The target is a YgjP-like metallopeptidase domain-containing protein. The site is a mostly helical surface, with a few loop residues, where charged side chains lie among aliphatic and aromatic ones.

Target sequence: MKEITREDVLKICEKWQKELKVNVKRIQIREMKNKWGSYSSNGILTLNKELLKFPLECVEYVVLHELLHKIIPNHGRTFKTLLYAYMPEWEKFHEYLKNK

The binder is a nanobody (VHH), starting from: DVQLVESGGGLVQPGGSLRLSCAASGFTISRLLMSWFRQAPGKEREFIGAIRTFGGTTYYAVSEKGRFTISRDNSKNTLYLQMNSLRPEDTAVYYCAALYGTFGRSDERYYDYWGQGTLVTVSS

Computed backbone of the complex, before any changes:
Amino acid sequence: MKEITREDVLKICEKWQKELKVNVKRIQIREMKNKWGSYSSNGILTLNKELLKFPLECVEYVVLHELLHKIIPNHGRTFKTLLYAYMPEWEKFHEYLKNK
Amino acid sequence: DVQLVESGGGLVQPGGSLRLSCAASGFTISRLLMSWFRQAPGKEREFIGAIRTFGGTTYYAVSEKGRFTISRDNSKNTLYLQMNSLRPEDTAVYYCAALYGTFGRSDERYYDYWGQGTLVTVSS
């Protein structure tokens, strides 16, 4: 499987910004330790460079997860309910990424 | 530039089979979710099914009832739709489409790239 590109990732980010009505100020792809992504209070979405080796659906999960925290700051029932509504298969991607 | 070109359409008798092809250029087919849609005369475009980026698994609309199979050949950068037990109501223009990610895969409004379509006519 050929690696996905930065442009592919940016397309995913653009789609979810529109869907969630969240405005991301800057998107960066870089090396990260012990996490796949983060979303700062300053509106900076950071994605782990290693995600480029994964199917685009895995990247989509990480983007959705991080941007959803703009709306729901914790991982309680409300967060998981909304995550499931957008991505019913989210647990599959979570478990896949956790084992890497 | 991204281009999707469907082929393999034509006239077929009821009960017959037909295999459609969609040649992709400008991107590697395995990186995007690839789908088939169809539009019968006077009807809205209808989702048939997709092959996913995660695990290469397939997802079909309930209306398919197991007669259609989606596959891809990464070496040829080509998507396929195998249609069996064809009926007159399967007469439609068949479209290949590509989507970044998976959200909205059953909704034509979310797709990023479209082919021009290939006509399938099922008639005795």

Nothing here has been assayed, so all structures and effects on binding are model predictions. Numbering runs sequentially along each chain, without an antibody scheme. Each round makes one substitution in the incumbent, the best design so far.

## Round 1: position 103

The substitution is F to V at position 103 in CDR3, where the ring lies against target W16, E19 and Y86 and the backbone hydrogen-bonds to E60. The result is a far poorer predicted binder. The model cannot place it reliably, perhaps because short, branched valine cannot cover the same surface.

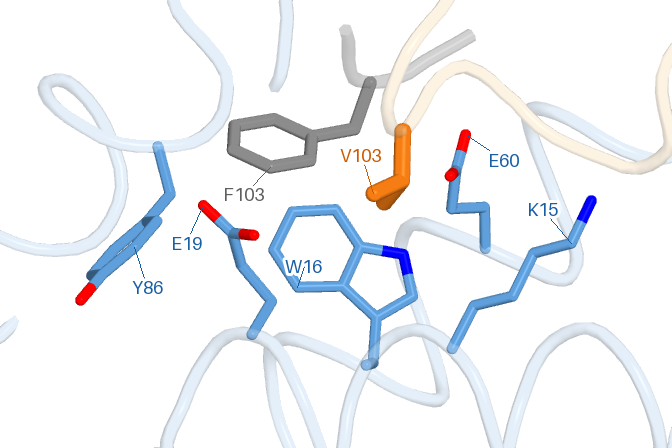
F to V at position 103, with the old side chain gray, the new one orange, and target K15, W16, E19, E60 and Y86 blue. The close-ups each come from a single predicted structure, whose polar contacts are dashed; the description keeps to bonds found in a majority of the models.

## Round 2: position 28

T to S at position 28 removes a methyl group from a CDR1 residue that only grazes target K2. This brings a predicted gain, and S28 joins the incumbent. Serine grazes K2 just as lightly, so the contacts do not explain the difference.

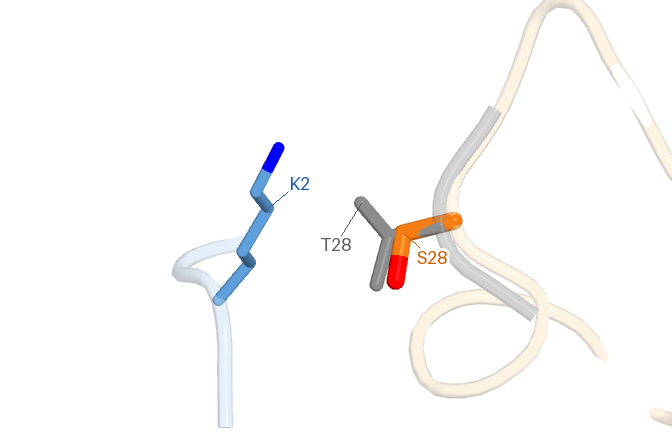
T to S at position 28, beside target K2.

## Round 3: position 52

In CDR2, R52 rests on target E57 and forms salt bridges with E57 and E89, close to the like charge of K92. Changing R to K at position 52 gives a predicted loss. Lysine keeps the E89 bridge and stays near K92, but leaves E57, and binder T53 loses its hydrogen bond to the E57 backbone. That disturbance next door may matter more than the missing bridge.

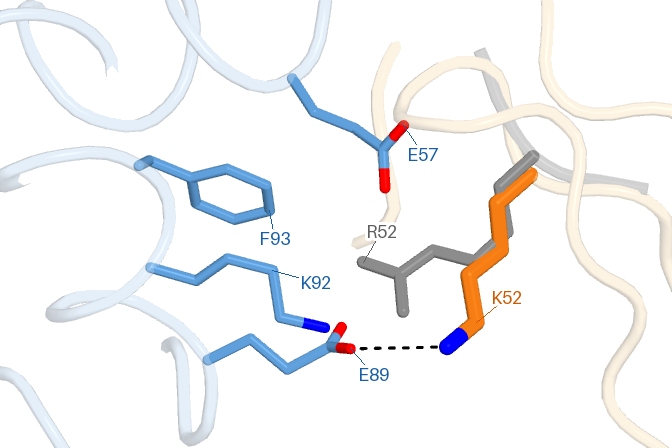
R to K at position 52, with target E57, E89, K92 and F93.

## Round 4: position 108

E to P at position 108 alters a CDR3 residue with no lasting target contact. The variant is a better predicted binder, so P108 is carried forward with S28. Proline makes no steady contact either. It might help by restricting the loop's backbone, but the contacts offer no explanation.

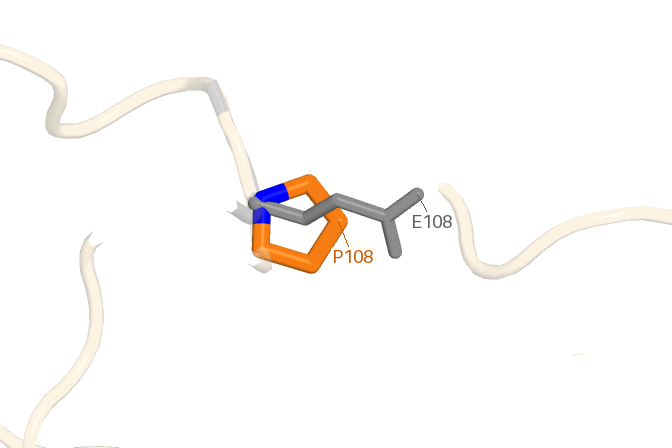
E to P at position 108, with no target residue near enough to draw.

## Round 5: position 53

Next is T to Y at position 53 in CDR2, where threonine hydrogen-bonds to target E57 through both side chain and backbone. The predicted loss is large, and no dependable binding geometry emerges. Tyrosine also has a hydroxyl, but probably holds it too far out for this compact network.

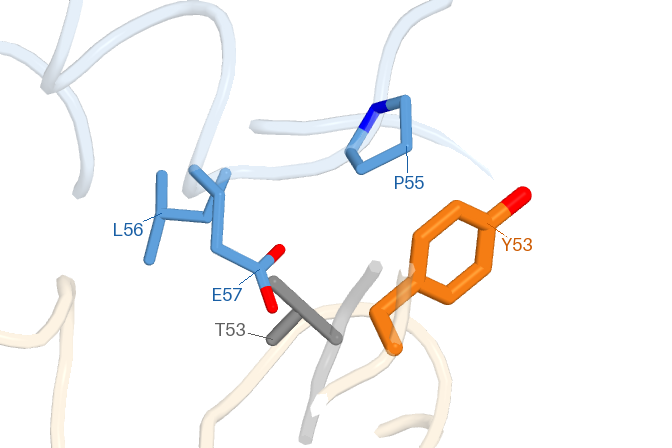
T to Y at position 53, near target P55, L56 and E57.

## Round 6: position 31

R31 in CDR1 leans on target I4 and forms a salt bridge with D8. With R to Y at position 31, the nanobody becomes a much poorer predicted binder whose placement is uncertain. A rigid, neutral ring presumably cannot reproduce arginine's flexible reach to the aspartate.

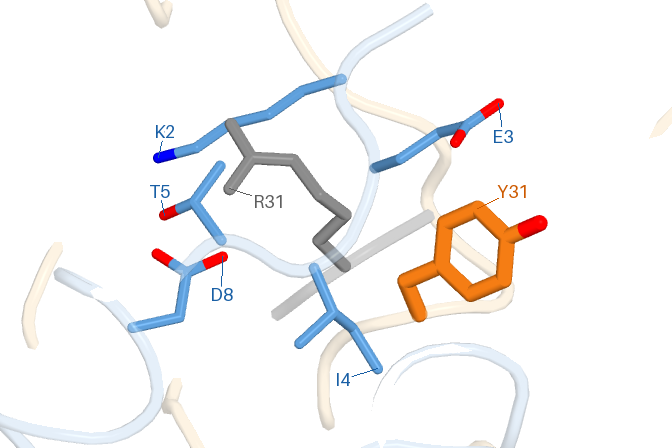
R to Y at position 31, with target K2, I4 and D8.

## Round 7: position 31

R to G at position 31 removes the side chain that meets target I4 and D8. A large predicted loss follows, without a trustworthy model of the complex. The likely reason is that glycine offers neither a charge for D8 nor carbon surface for I4.

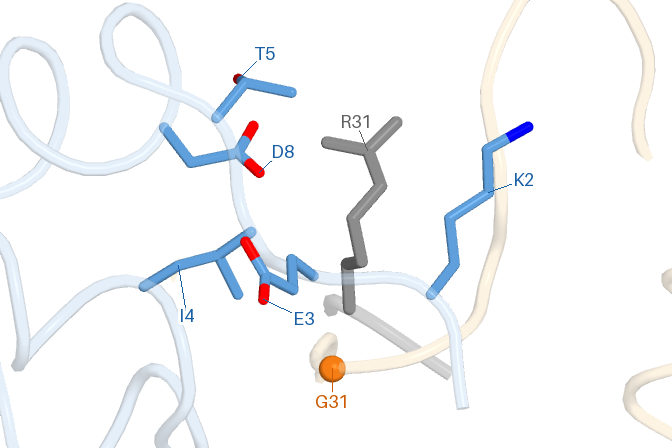
R to G at position 31, laid onto the earlier design's pose beside target I4 and D8.

## Round 8: position 31

R to I at position 31 puts a branched hydrocarbon where arginine contacts target I4 and D8. This is a poorer predicted binder. Isoleucine holds on to I4, but the D8 bridge goes, as does binder T53's bond to the target E57 backbone. Binder F54 gains contact with target P55, and binder Y100 a hydrogen bond to D8. These contacts seem to compensate only in part.

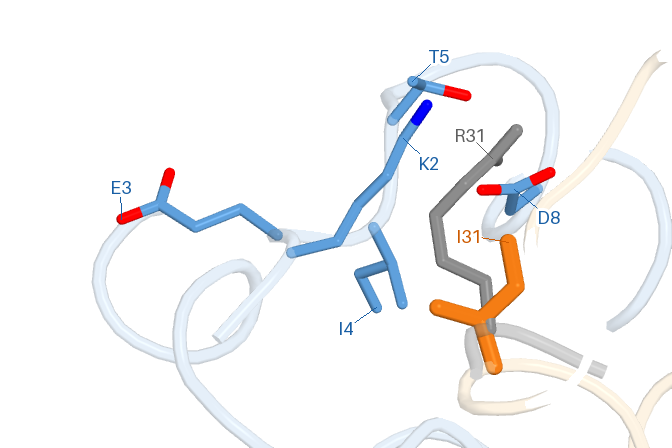
R to I at position 31, near target I4, T5 and D8.

## Round 9: position 101

G101 in CDR3 sits in faint contact with target I12, L56, E57 and E60. Substituting G to L at position 101 causes a large predicted loss, and the model finds no convincing fit. There may be no room for a side chain, or the loop may need backbone angles that favor glycine.

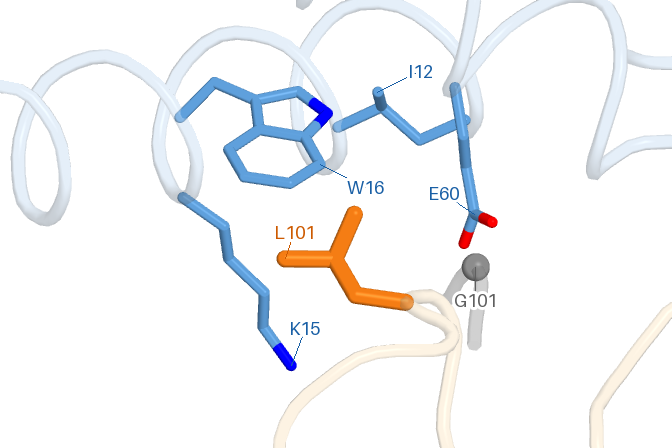
G to L at position 101, among target I12, K15, W16 and E60.

## Round 10: position 103

F to L at position 103 swaps the ring against target W16, E19 and Y86 for an aliphatic group. The outcome is a predicted loss. Leucine touches K15, W16 and E19 and keeps the backbone bond to E60, but misses Y86. Although binder F54 adds contact with target P55 and binder T102 a hydrogen bond to E60, the ring's broader coverage appears to count for more.

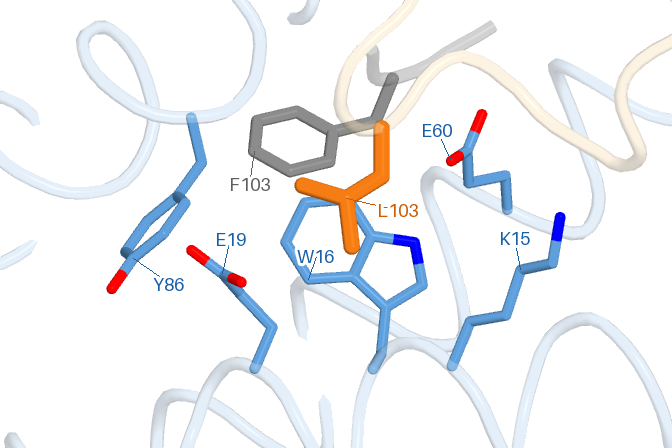
F to L at position 103, with target K15, W16, E19 and Y86.

## Round 11: position 100

Y100 in CDR3 lies along target D8, K11 and L56, its backbone hydrogen-bonded to K15. Y to D at position 100 yields a far poorer predicted binder with no well-defined bound position. Losing the ring and putting a negative charge near D8 could both contribute.

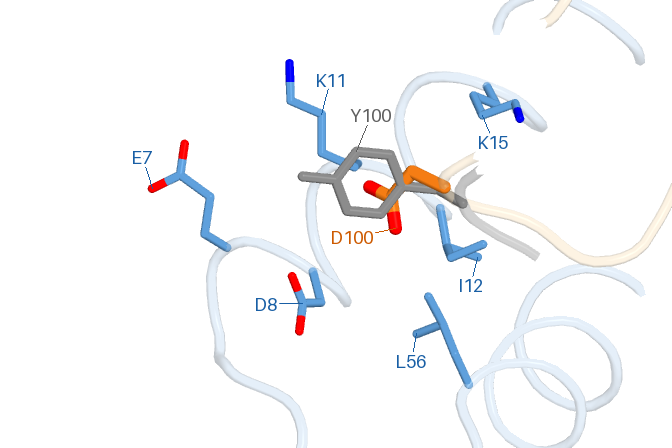
Y to D at position 100, overlaid on the earlier design's pose with target D8, K11, K15 and L56.

## Round 12: position 31

R to S at position 31 gives target I4 and D8 a small polar neighbor in place of arginine. The predicted loss is large. Serine merely brushes target K2 and L56, while binder Y110 gains a hydrogen bond to target E19. Serine is probably too short to reach either of arginine's partners.

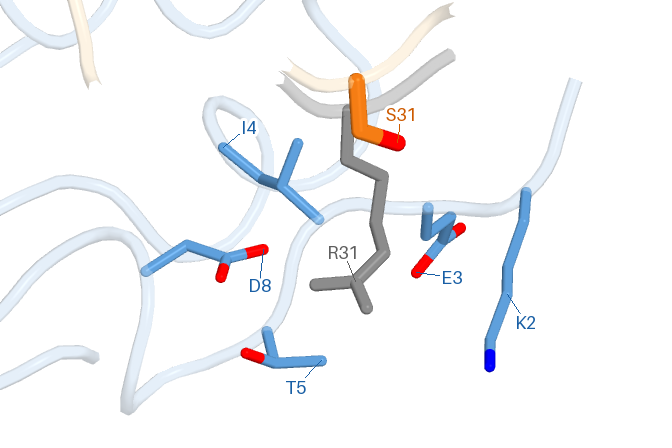
R to S at position 31, beside target K2, I4 and D8.

## Round 13: position 31

With R to Q at position 31, the side chain spanning target I4 and D8 becomes a neutral amide. This variant is a much poorer predicted binder, and its docking is unresolved. A flexible polar chain is apparently no replacement for arginine's charge and reach.

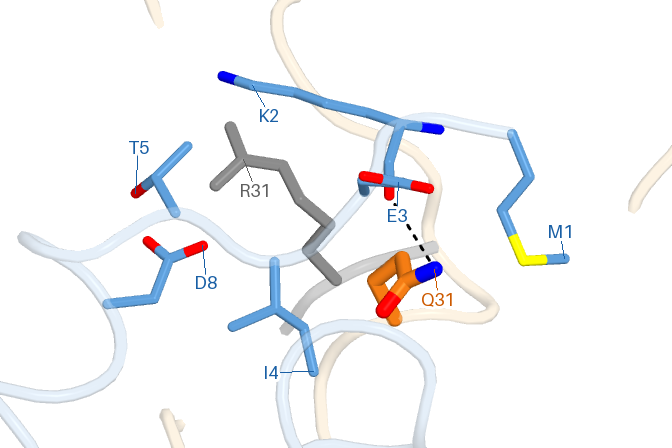
R to Q at position 31, with target K2, E3, I4 and D8.

## Round 14: position 103

F to P at position 103 replaces the residue that covers target W16, E19 and Y86 and bonds through its backbone to E60. A large predicted loss results, with no reliable arrangement of the complex. Proline lacks both the aromatic ring and a backbone NH, and it constrains the loop; any of these could be responsible.

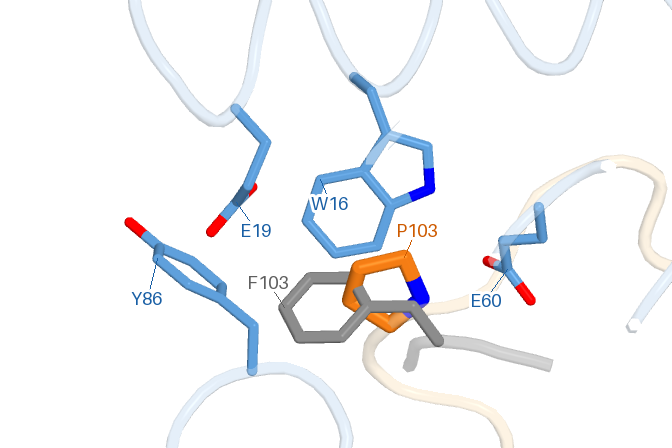
F to P at position 103, laid onto the earlier design's pose near target W16, E19, E60 and Y86.

## Round 15: position 103

F to Y at position 103 adds a hydroxyl to the ring facing target W16, E19 and Y86. Predicted binding is essentially unchanged, and the incumbent keeps F103. Tyrosine preserves those contacts and the backbone bond to E60, and adds a hydrogen bond to E19. The ring seems to do the work, with the new bond perhaps only replacing one to water.

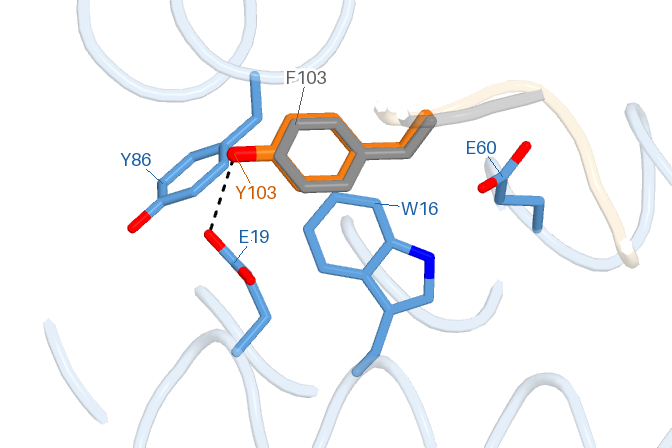
F to Y at position 103, with target W16, E19, E60 and Y86.

## Round 16: position 52

R to G at position 52 removes the side chain that rests on target E57 and bridges to E57 and E89. The result is a better predicted binder, and G52 joins S28 and P108 in the incumbent.

Glycine hardly meets E57, but other binder residues engage: F54 contacts target P55, T57 hydrogen-bonds to target K92, and Y59 hydrogen-bonds to target E57. Removing a long, positive side chain plausibly lets this region settle against the target. Lysine, which retains the charge and much of the bulk, would not offer that relief.

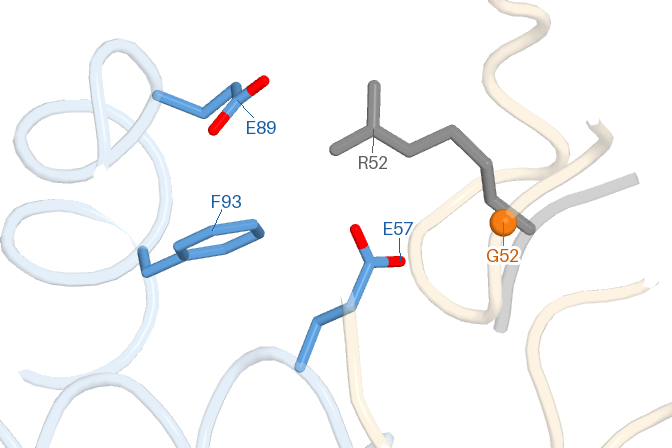
R to G at position 52, near target E57, E89 and F93.

## Round 17: position 54

F54 in CDR2 nestles among target P55, E57, C58, K92, F93 and Y96, with a backbone hydrogen bond to E57. F to D at position 54 produces a large predicted loss. Aspartate makes only a salt bridge to K92, and binder T53 and Y59 each lose a hydrogen bond to target E57. An ion pair seems a poor trade for such broad ring packing.

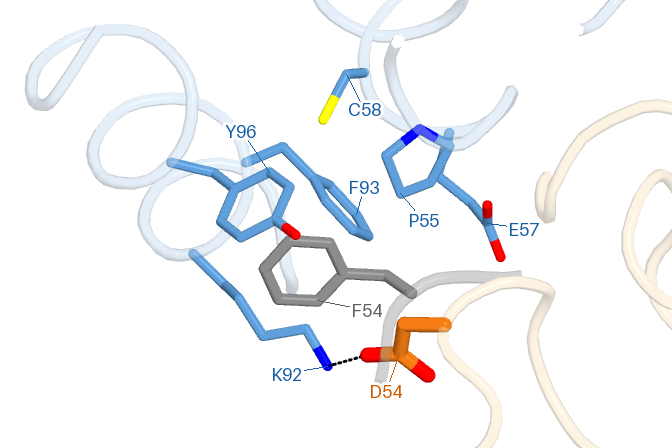
F to D at position 54, among target P55, E57, C58, K92, F93 and Y96.

## Round 18: position 31

R to F at position 31 installs a nonpolar ring where arginine meets target I4 and D8. The variant is a poorer predicted binder. The ring lies against target K2 instead, and binder T53 and Y59 each give up a hydrogen bond to target E57. As with isoleucine, nonpolar contact may partly offset the missing bridge. Why tyrosine costs more is unclear, and it is tested in a different incumbent.

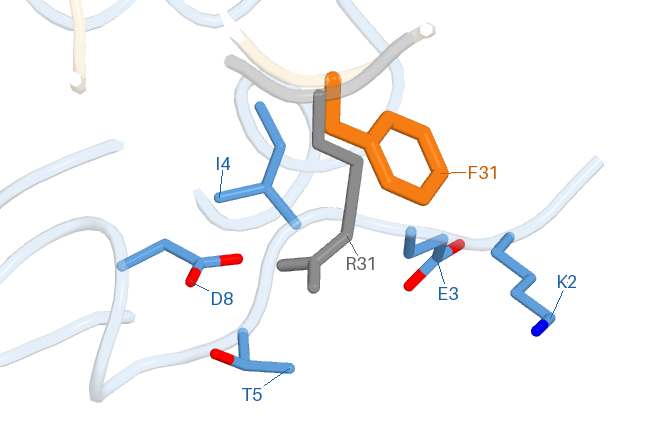
R to F at position 31, beside target K2, I4 and D8.

## Round 19: position 105

R to K at position 105 changes a CDR3 residue that forms a salt bridge with target E89. This gives a predicted loss. Lysine keeps the bridge, but binder F54 loses its packing against target E57, and binder Y59 its hydrogen bond there. The shorter side chain may shift how the nanobody sits.

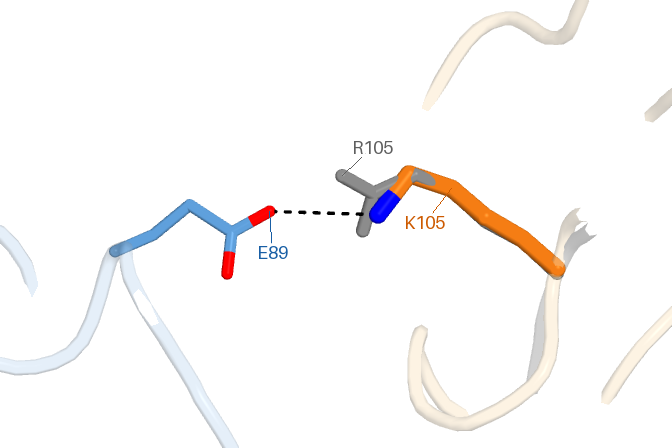
R to K at position 105, with target E89.

## What this target wants

The best design is the round 16 incumbent, a far better predicted binder than the start. It carries T to S at position 28, R to G at position 52 and E to P at position 108.

Final sequence: DVQLVESGGGLVQPGGSLRLSCAASGFSISRLLMSWFRQAPGKEREFIGAIGTFGGTTYYAVSEKGRFTISRDNSKNTLYLQMNSLRPEDTAVYYCAALYGTFGRSDPRYYDYWGQGTLVTVSS

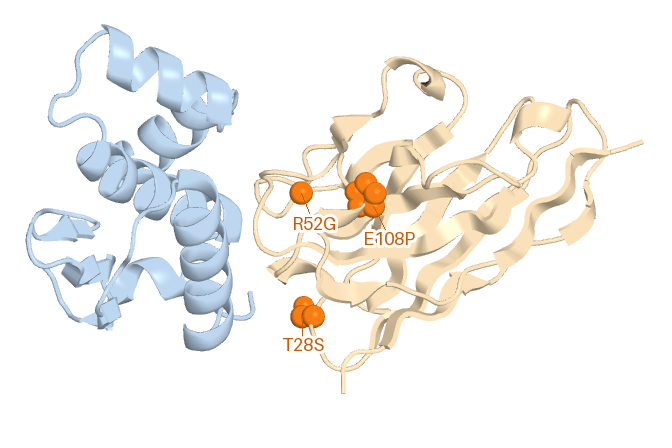
The whole final complex, with the target pale blue, the binder pale orange and the side chains that differ from the start as orange spheres.

The predictions favor aromatic rings at three binder positions. F54 covers the target patch around P55, C58, F93 and Y96; Y100 lies along D8, K11 and L56; and F or Y at 103 spans W16, E19 and Y86. Avoid aspartate at 54 and 100, and valine, proline or, less severely, leucine at 103.

Among the binder's polar residues, they favor arginine at 31, which reaches both target I4 and D8 and outranks every replacement tried. They also prefer compact threonine to tyrosine at 53, for hydrogen bonds to target E57, and arginine to lysine at 105, opposite target E89. In the final model, binder T57 and Y59 extend the polar network, while the CDR3 backbone bonds to target K15 and E60.

Elsewhere the predictions favor leaving room, with glycine preferred to long basic residues at 52 and to leucine at 101. Serine at 28 and proline at 108 are favored for reasons the contacts do not reveal. Judge a substitution by its effect on the whole modelled interface, since keeping a salt bridge can accompany a predicted loss and giving one up a predicted gain.